# Side-chain swaps in a minibinder against a Microbacterium HTH arsR-type domain-containing protein

Target, an HTH arsR-type domain-containing protein from Microbacterium: MVRAGIIGYIRNHGASTRGEIATGTSLAVPTVAKALQALTSSGMLIADPPLEQAVRGQRIKYTVNDAAVSEMYFQLGIAIGEL

Starting minibinder: SSASESEEDEDVIVIVLLMIAMSFLQELIEDAKEDPNEDTVKKLEKVLEHAKRFYEIFMGDDDDIEEQIDELEDEVNEIIKKNKKKRKAQ

Structure prediction before any mutation:
Amino acid sequence: MVRAGIIGYIRNHGASTRGEIATGTSLAVPTVAKALQALTSSGMLIADPPLEQAVRGQRIKYTVNDAAVSEMYFQLGIAIGEL
Amino acid sequence: SSASESEEDEDVIVIVLLMIAMSFLQELIEDAKEDPNEDTVKKLEKVLEHAKRFYEIFMGDDDDIEEQIDELEDEVNEIIKKNKKKRKAQ
């Protein structure tokens, strides 16, 4: 639920920093950081700047990769609705 | 995407879709036990693959659901194993 809630927050509020997400979802910052790393690694979120290019202290904005998320929803829905 | 009810319902959509997929997979498993064939086995593999990946990406923190998925995966793997063994015997 943590990961789905973070996606929902970002979709509803737009590009968001880790701190903004933690405040908005009432989650601990380390919990959000782990989820953001997992979601970014899977391609569901986009970090700007990309995490490998970010400098310490730089505010990273996360957005939802709508195409990737929609593809996950579509593929599961198609698999169960093809009968 | 807009600030619509569908975006506020993201958590609900994820849970409902996964529950429907798991229920559908259970039905396919029962069908495959009665009449295994290549098309049914392919559907089992496809639904299982997407359900597992969907859970891992969007949830990943629900021990009860994870256990249910693992049980379904075990059943699917047994059906695949039986079907593969049957084809070799031909």
């Amino acid at each position: 639920m943590v990961r789905a809630g973070i996606i929902g927050y970002i979709r509803n509020h737009g590009a968001s920093t880790r701190g903004e997400i933690a405040t908005g979802t009432s989650l601990a910052v380390p919990t959000v950081a782990k989820a953001l790393q997992a979601l970014t690694s899977s391609g569901m979120l986009i970090a700007d700047p990309p995490l490998e290019q970010a400098v310490r202290g730089q505010r990273i904005k996360y957005t939802v990769n709508d195409a990737a998320v929609s593809e996950m929803y579509f593929q599961l829905g198609i698999a169960i609705g093809e009968l | 995407s807009s600030a619509s009810e569908s975006e506020e319902d993201e958590d609900v959509i994820v849970i409902v879709l996964l529950m429907i997929a798991m229920s559908f997979l259970q039905e396919l498993i029962e069908d495959a036990k009665e009449d295994p064939n290549e098309d049914t086995v392919k559907k089992l593999e496809k639904v299982l693959e997407h359900a597992k990946r969907f859970y891992e990406i969007f949830m990943g923190d629900d021990d009860d659901i994870e256990e249910q998925i693992d049980e379904l995966e075990d059943e699917v793997n047994e059906i695949i194993k039986k079907n593969k063994k049957k084809r070799k015997a031909q």

All structures and binding outcomes here were predicted by computer rather than measured.

## Round 1: F58S

In the F58S variant, predicted binding was weaker than in the starting design, which remained the running best. On the binder's second helix, F58 had packed against target I7, V69, M72 and Y73. The serine version gave no reliable pose, plausibly because a small polar group could not fill that hydrophobic site.

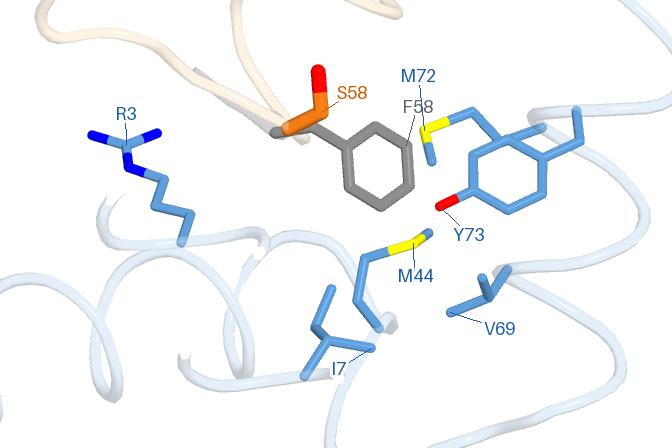
F58S, with the old side chain gray, the new one orange, and target residues including I7, V69, M72 and Y73 blue. Only one of the repeated predictions is pictured each time, with dashes for its possible hydrogen bonds; the text counts only contacts that most of the models share.

## Round 2: F54T

F54T, within the binding region, disfavored predicted binding and was dropped. One turn from binder F58, F54 had rested on target M72, Y73 and L76. Threonine probably lacked the reach to cover them, although the variant could not be placed with confidence.

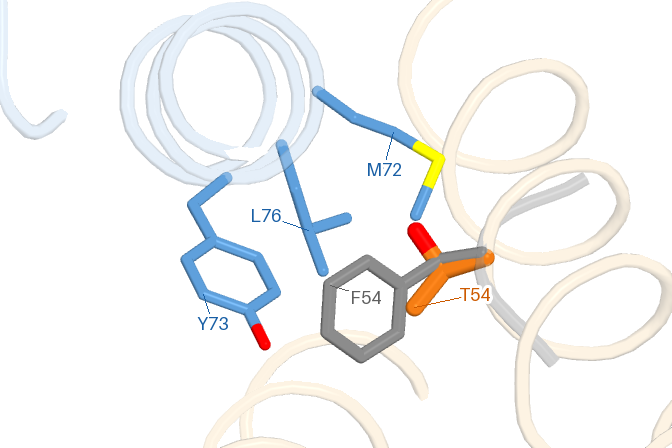
F54T with target M72, Y73 and L76.

## Round 3: E27K

Now, when it came to E27K, predicted binding stayed about where it was, and the swap was not kept. Neither side chain at this first-helix position held a steady target contact, which may explain why reversing the charge mattered little. Binder H50 lost its packing with target Q75 at no apparent cost.

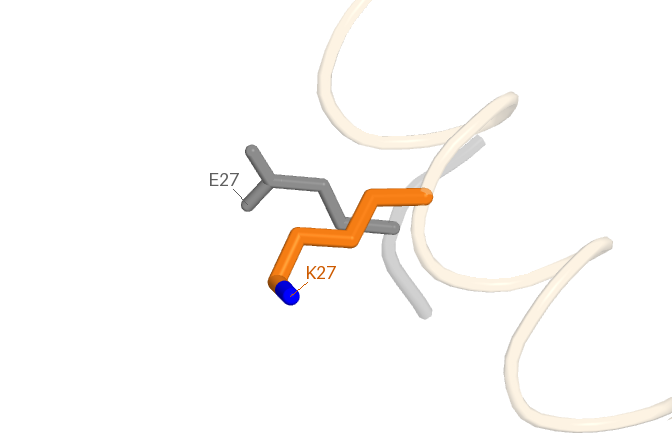
E27K, with no target residue near enough to draw.

## Round 4: A21V

Versus the running best, the A21V variant was predicted to be the weaker binder, so alanine stayed. On the first helix, A21 had sat against target L76 and I80. The valine pose was uncertain, but a branched side chain may have crowded a spot that suited a methyl group.

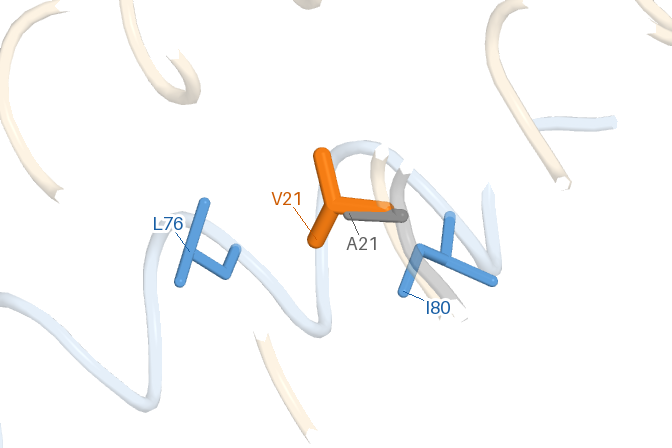
A21V beside target L76 and I80.

## Round 5: E10F and I13M

Basically, E10F plus I13M pushed predicted binding sharply upward, making this the running best. Both positions lay on the first helix. E10 had contacted target I7, G8 and Y73, with a salt bridge to R11 and a hydrogen bond to Y73. F10 gave up those polar bonds and packed on target A4, I7 and V69. I13 had lacked a steady partner, whereas M13 reached target Y73.

Elsewhere, binder I20 picked up target E82 and binder V47 picked up target I80. Binder D11 lost target M1, and binder V14 and F58 lost target Y73. Better burial of hydrophobic surface could explain the gain, but neither swap was tested alone.

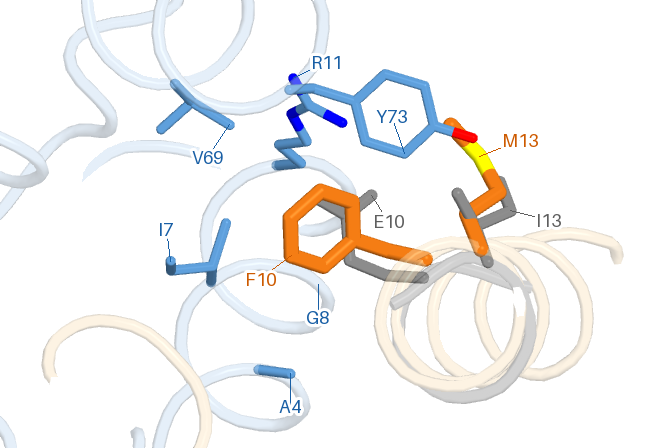
E10F and I13M with target A4, I7, G8, R11, V69 and Y73.

## Round 6: F54T

Under F54T, now made on the new running best, predicted affinity went down steeply, and F54 was retained. Once more, no trustworthy pose emerged. The first-helix changes apparently could not compensate for removing the ring that covered target M72, Y73 and L76.

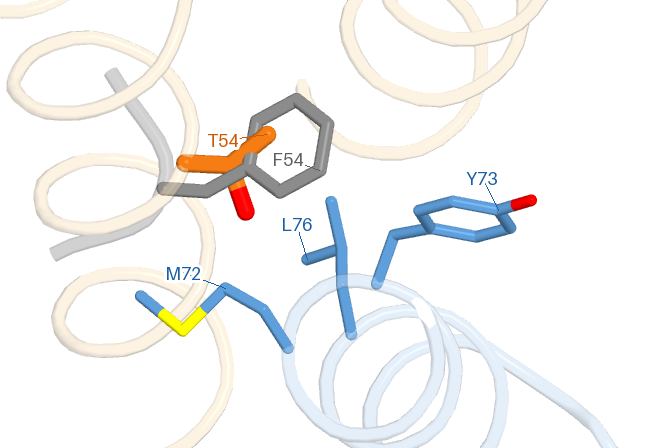
F54T next to target M72, Y73 and L76.

## Round 7: F10Y

In the F10Y variant, modelled binding was far weaker than in the running best, so F10 stayed. Tyrosine added only a hydroxyl to the ring that had lain against target A4, I7 and V69. Burying that group among nonpolar residues may have been costly, or space may have been short; the pose was too uncertain to tell.

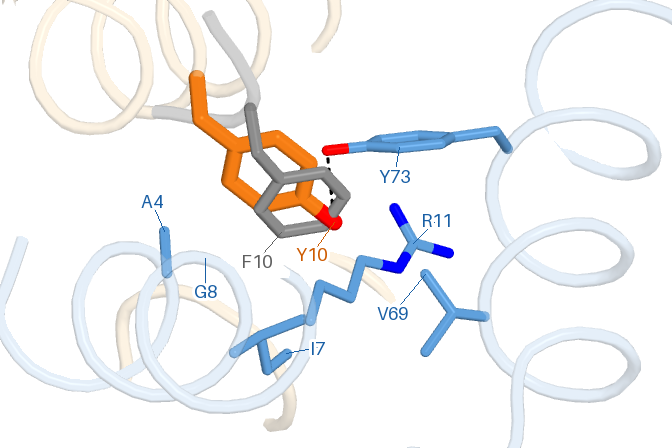
F10Y among target residues including A4, I7 and V69.

## Round 8: E7S

E7S, in a binder loop at the edge of the binding region, had a roughly neutral influence on predicted binding and was not carried forward. E7 had only grazed target N12, and serine found no steady partner, so there was probably little to lose. Binder D11 regained target M1.

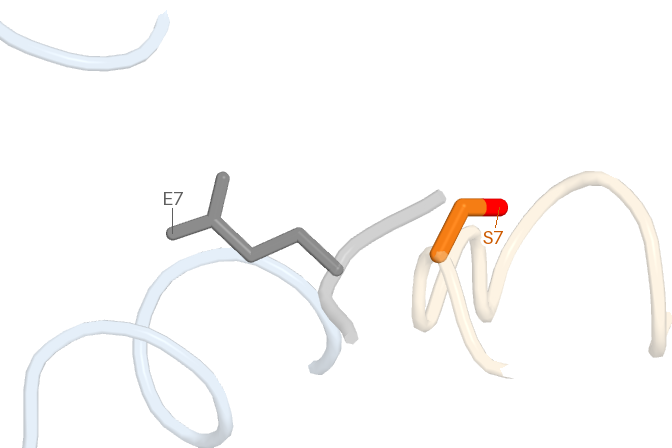
E7S, with the old binder overlaid on the new pose and no target residue close enough to show.

## Round 9: F10M and M13W

When it came to F10M with M13W, predicted binding got much worse, and both were discarded. Binder F10 had covered target A4, I7 and V69, while binder M13 had leaned on target Y73. Losing the flat ring, adding a bulky tryptophan, or both could have spoiled the fit. With paired swaps and no dependable pose, the cause stayed open.

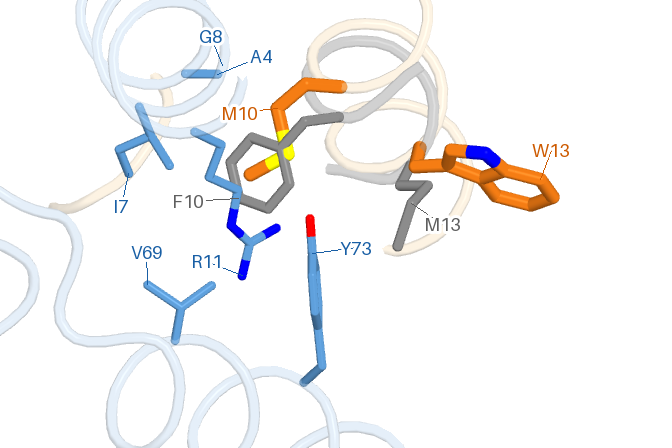
F10M and M13W with target residues including A4, I7, V69 and Y73.

## Round 10: F54L

Versus the running best, the F54L variant was predicted to be much the weaker binder and was rejected. It yielded no convincing complex. Since leucine was still nonpolar, the result suggested that target M72, Y73 and L76 called for the size or shape of phenylalanine as well as its hydrophobicity.

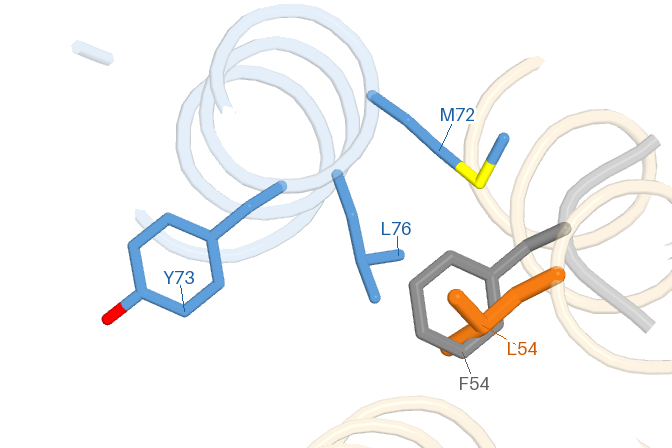
F54L with target M72, Y73 and L76.

## Round 11: I20K

Basically, I20K pushed computed binding upward and became part of the running best. On the first helix, I20 had touched target I80 and E82. Lysine let go of I80 but packed along E82 and formed a salt bridge with it, so a positive charge likely suited this acidic neighbor better.

Binder D11 also recovered target M1 and binder L17 gained target G77, while binder V47 lost target I80.

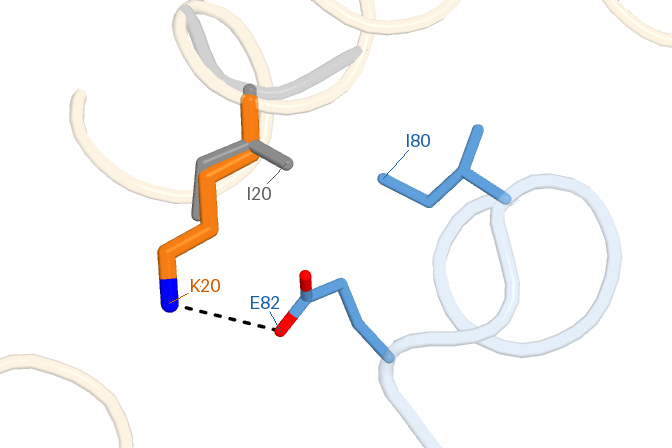
I20K beside target I80 and E82.

## Round 12: I15L

Under I15L, predicted affinity held about steady, and isoleucine remained. Both side chains packed against target M1 from the first helix, suggesting that this contact tolerated either branching pattern.

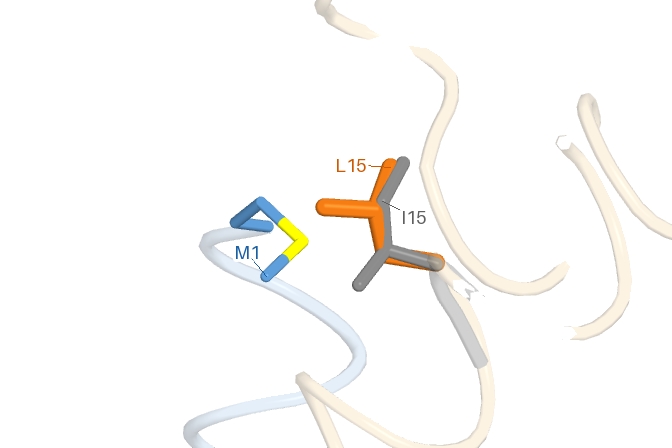
I15L next to target M1.

## Round 13: F54L

In the F54L variant, this time with binder K20 present, predicted binding was weaker than in the running best, so F54 stayed. In this background F54 had contacted target Y73 and L76, whereas leucine contacted M72 and L76. Binder F58 also lost its backbone hydrogen bond to target A4.

Binder V47 regained target I80, and binder I57 gained a backbone hydrogen bond to target R3, but these apparently did not cover the losses. The ring's reach to target Y73 may have been what both leucine and threonine lacked.

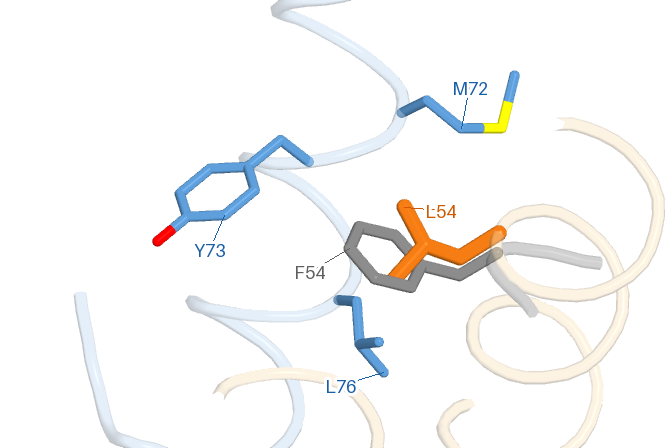
F54L alongside target M72, Y73 and L76.

## Round 14: M59L

M59L, within the binding region at the end of the second helix, favored predicted binding and joined the running best. Methionine had packed against target M1, while leucine merely brushed M1 and R3. Farther away, binder V47 regained target I80. These contacts did not clearly explain the improvement.

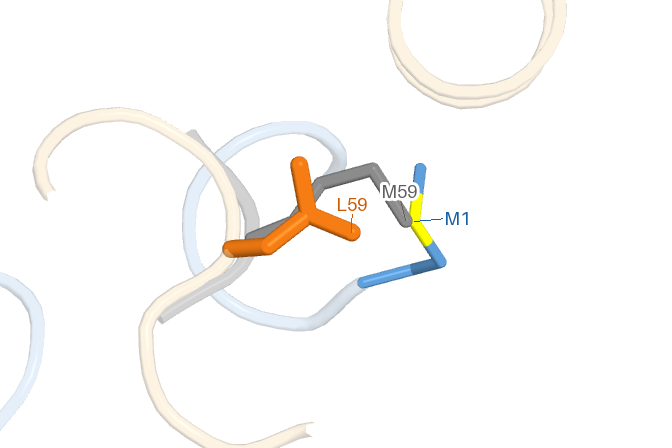
M59L near target M1.

## Round 15: E7S and G60P

Now, with E7S and G60P, predicted binding got worse, and neither loop swap was kept. Position 7 lost its faint contact with target N12. Proline packed on target R3, which glycine had only skimmed, and binder I57 gained a backbone hydrogen bond to that arginine.

However, binder F58 lost both its backbone hydrogen bond with target A4 and its packing on target V69. Since E7S alone had been about neutral earlier, proline was the likelier cause, perhaps by constraining the backbone just past the helix.

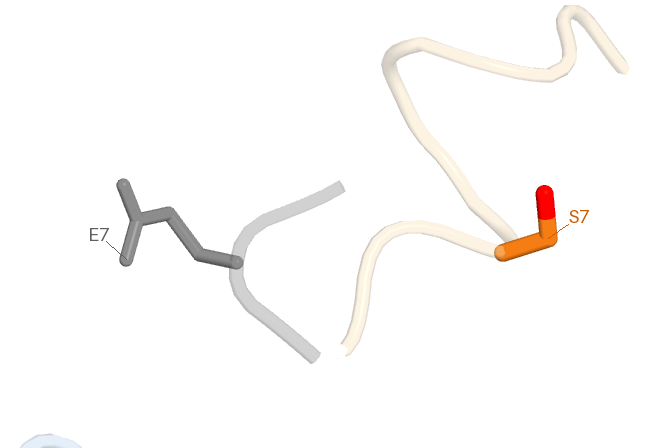
E7S, with the old binder superimposed on the new pose and no target residue within drawing distance.

## Round 16: E7S

Versus the running best, E7S alone was predicted to give about as good a binder, and it was not adopted. Glutamate had lightly touched target N12, and serine lightly touched G8 and N12. This strengthened the case against proline in the previous round.

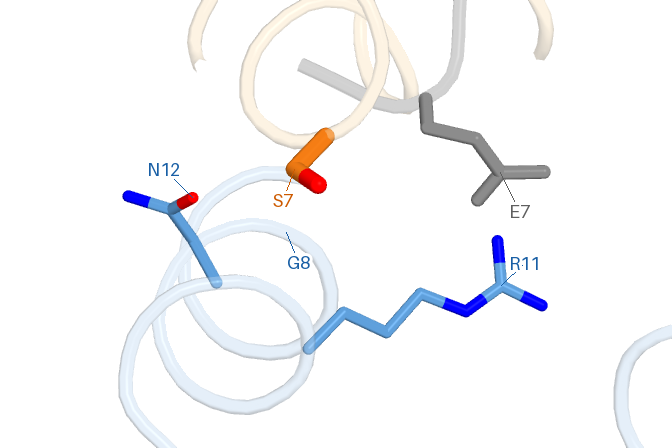
E7S with target G8, R11 and N12.

## Round 17: R53K

Basically, R53K pushed predicted binding nowhere, so arginine stayed. Both residues lay against target M72 from the second helix, presumably because either long side chain offered enough hydrocarbon surface.

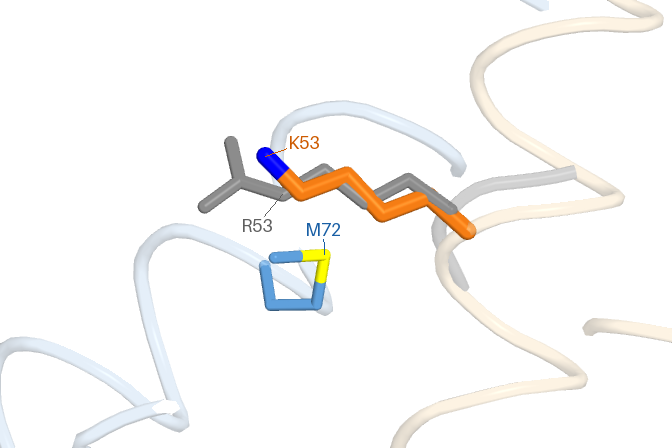
R53K beside target M72.

## The overall best design

The best design carried E10F, I13M, I20K and M59L. It was predicted to bind far better than the start, with a confidently modelled interface.

Final sequence: SSASESEEDFDVMVIVLLMKAMSFLQELIEDAKEDPNEDTVKKLEKVLEHAKRFYEIFLGDDDDIEEQIDELEDEVNEIIKKNKKKRKAQ

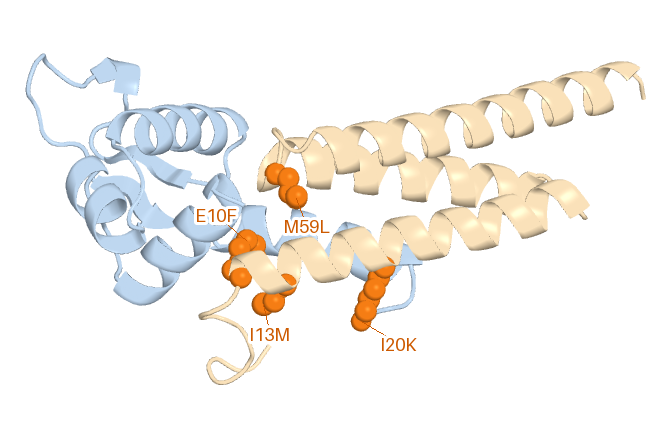
The final complex, with the target pale blue, the binder pale orange and side chains that differ from the start as orange spheres.

## What this target wanted from a binder

The predictions favored a mostly hydrophobic face built from two helices. Binder F10 and F58 covered the patch around target A4, I7 and V69, and binder F54 covered target M72, Y73 and L76. Binder M13 and L17 added packing on target Y73, and small A21 fitted against target L76 and I80. Lysine was favored at binder position 20, opposite target E82, as was leucine at 59, for unclear reasons.

The swaps tried at binder positions 7, 15, 27 and 53 made little difference by themselves. The predictions argued against smaller side chains at 54 or 58, tyrosine at 10, valine at 21, the F10M and M13W pair, and probably proline at 60.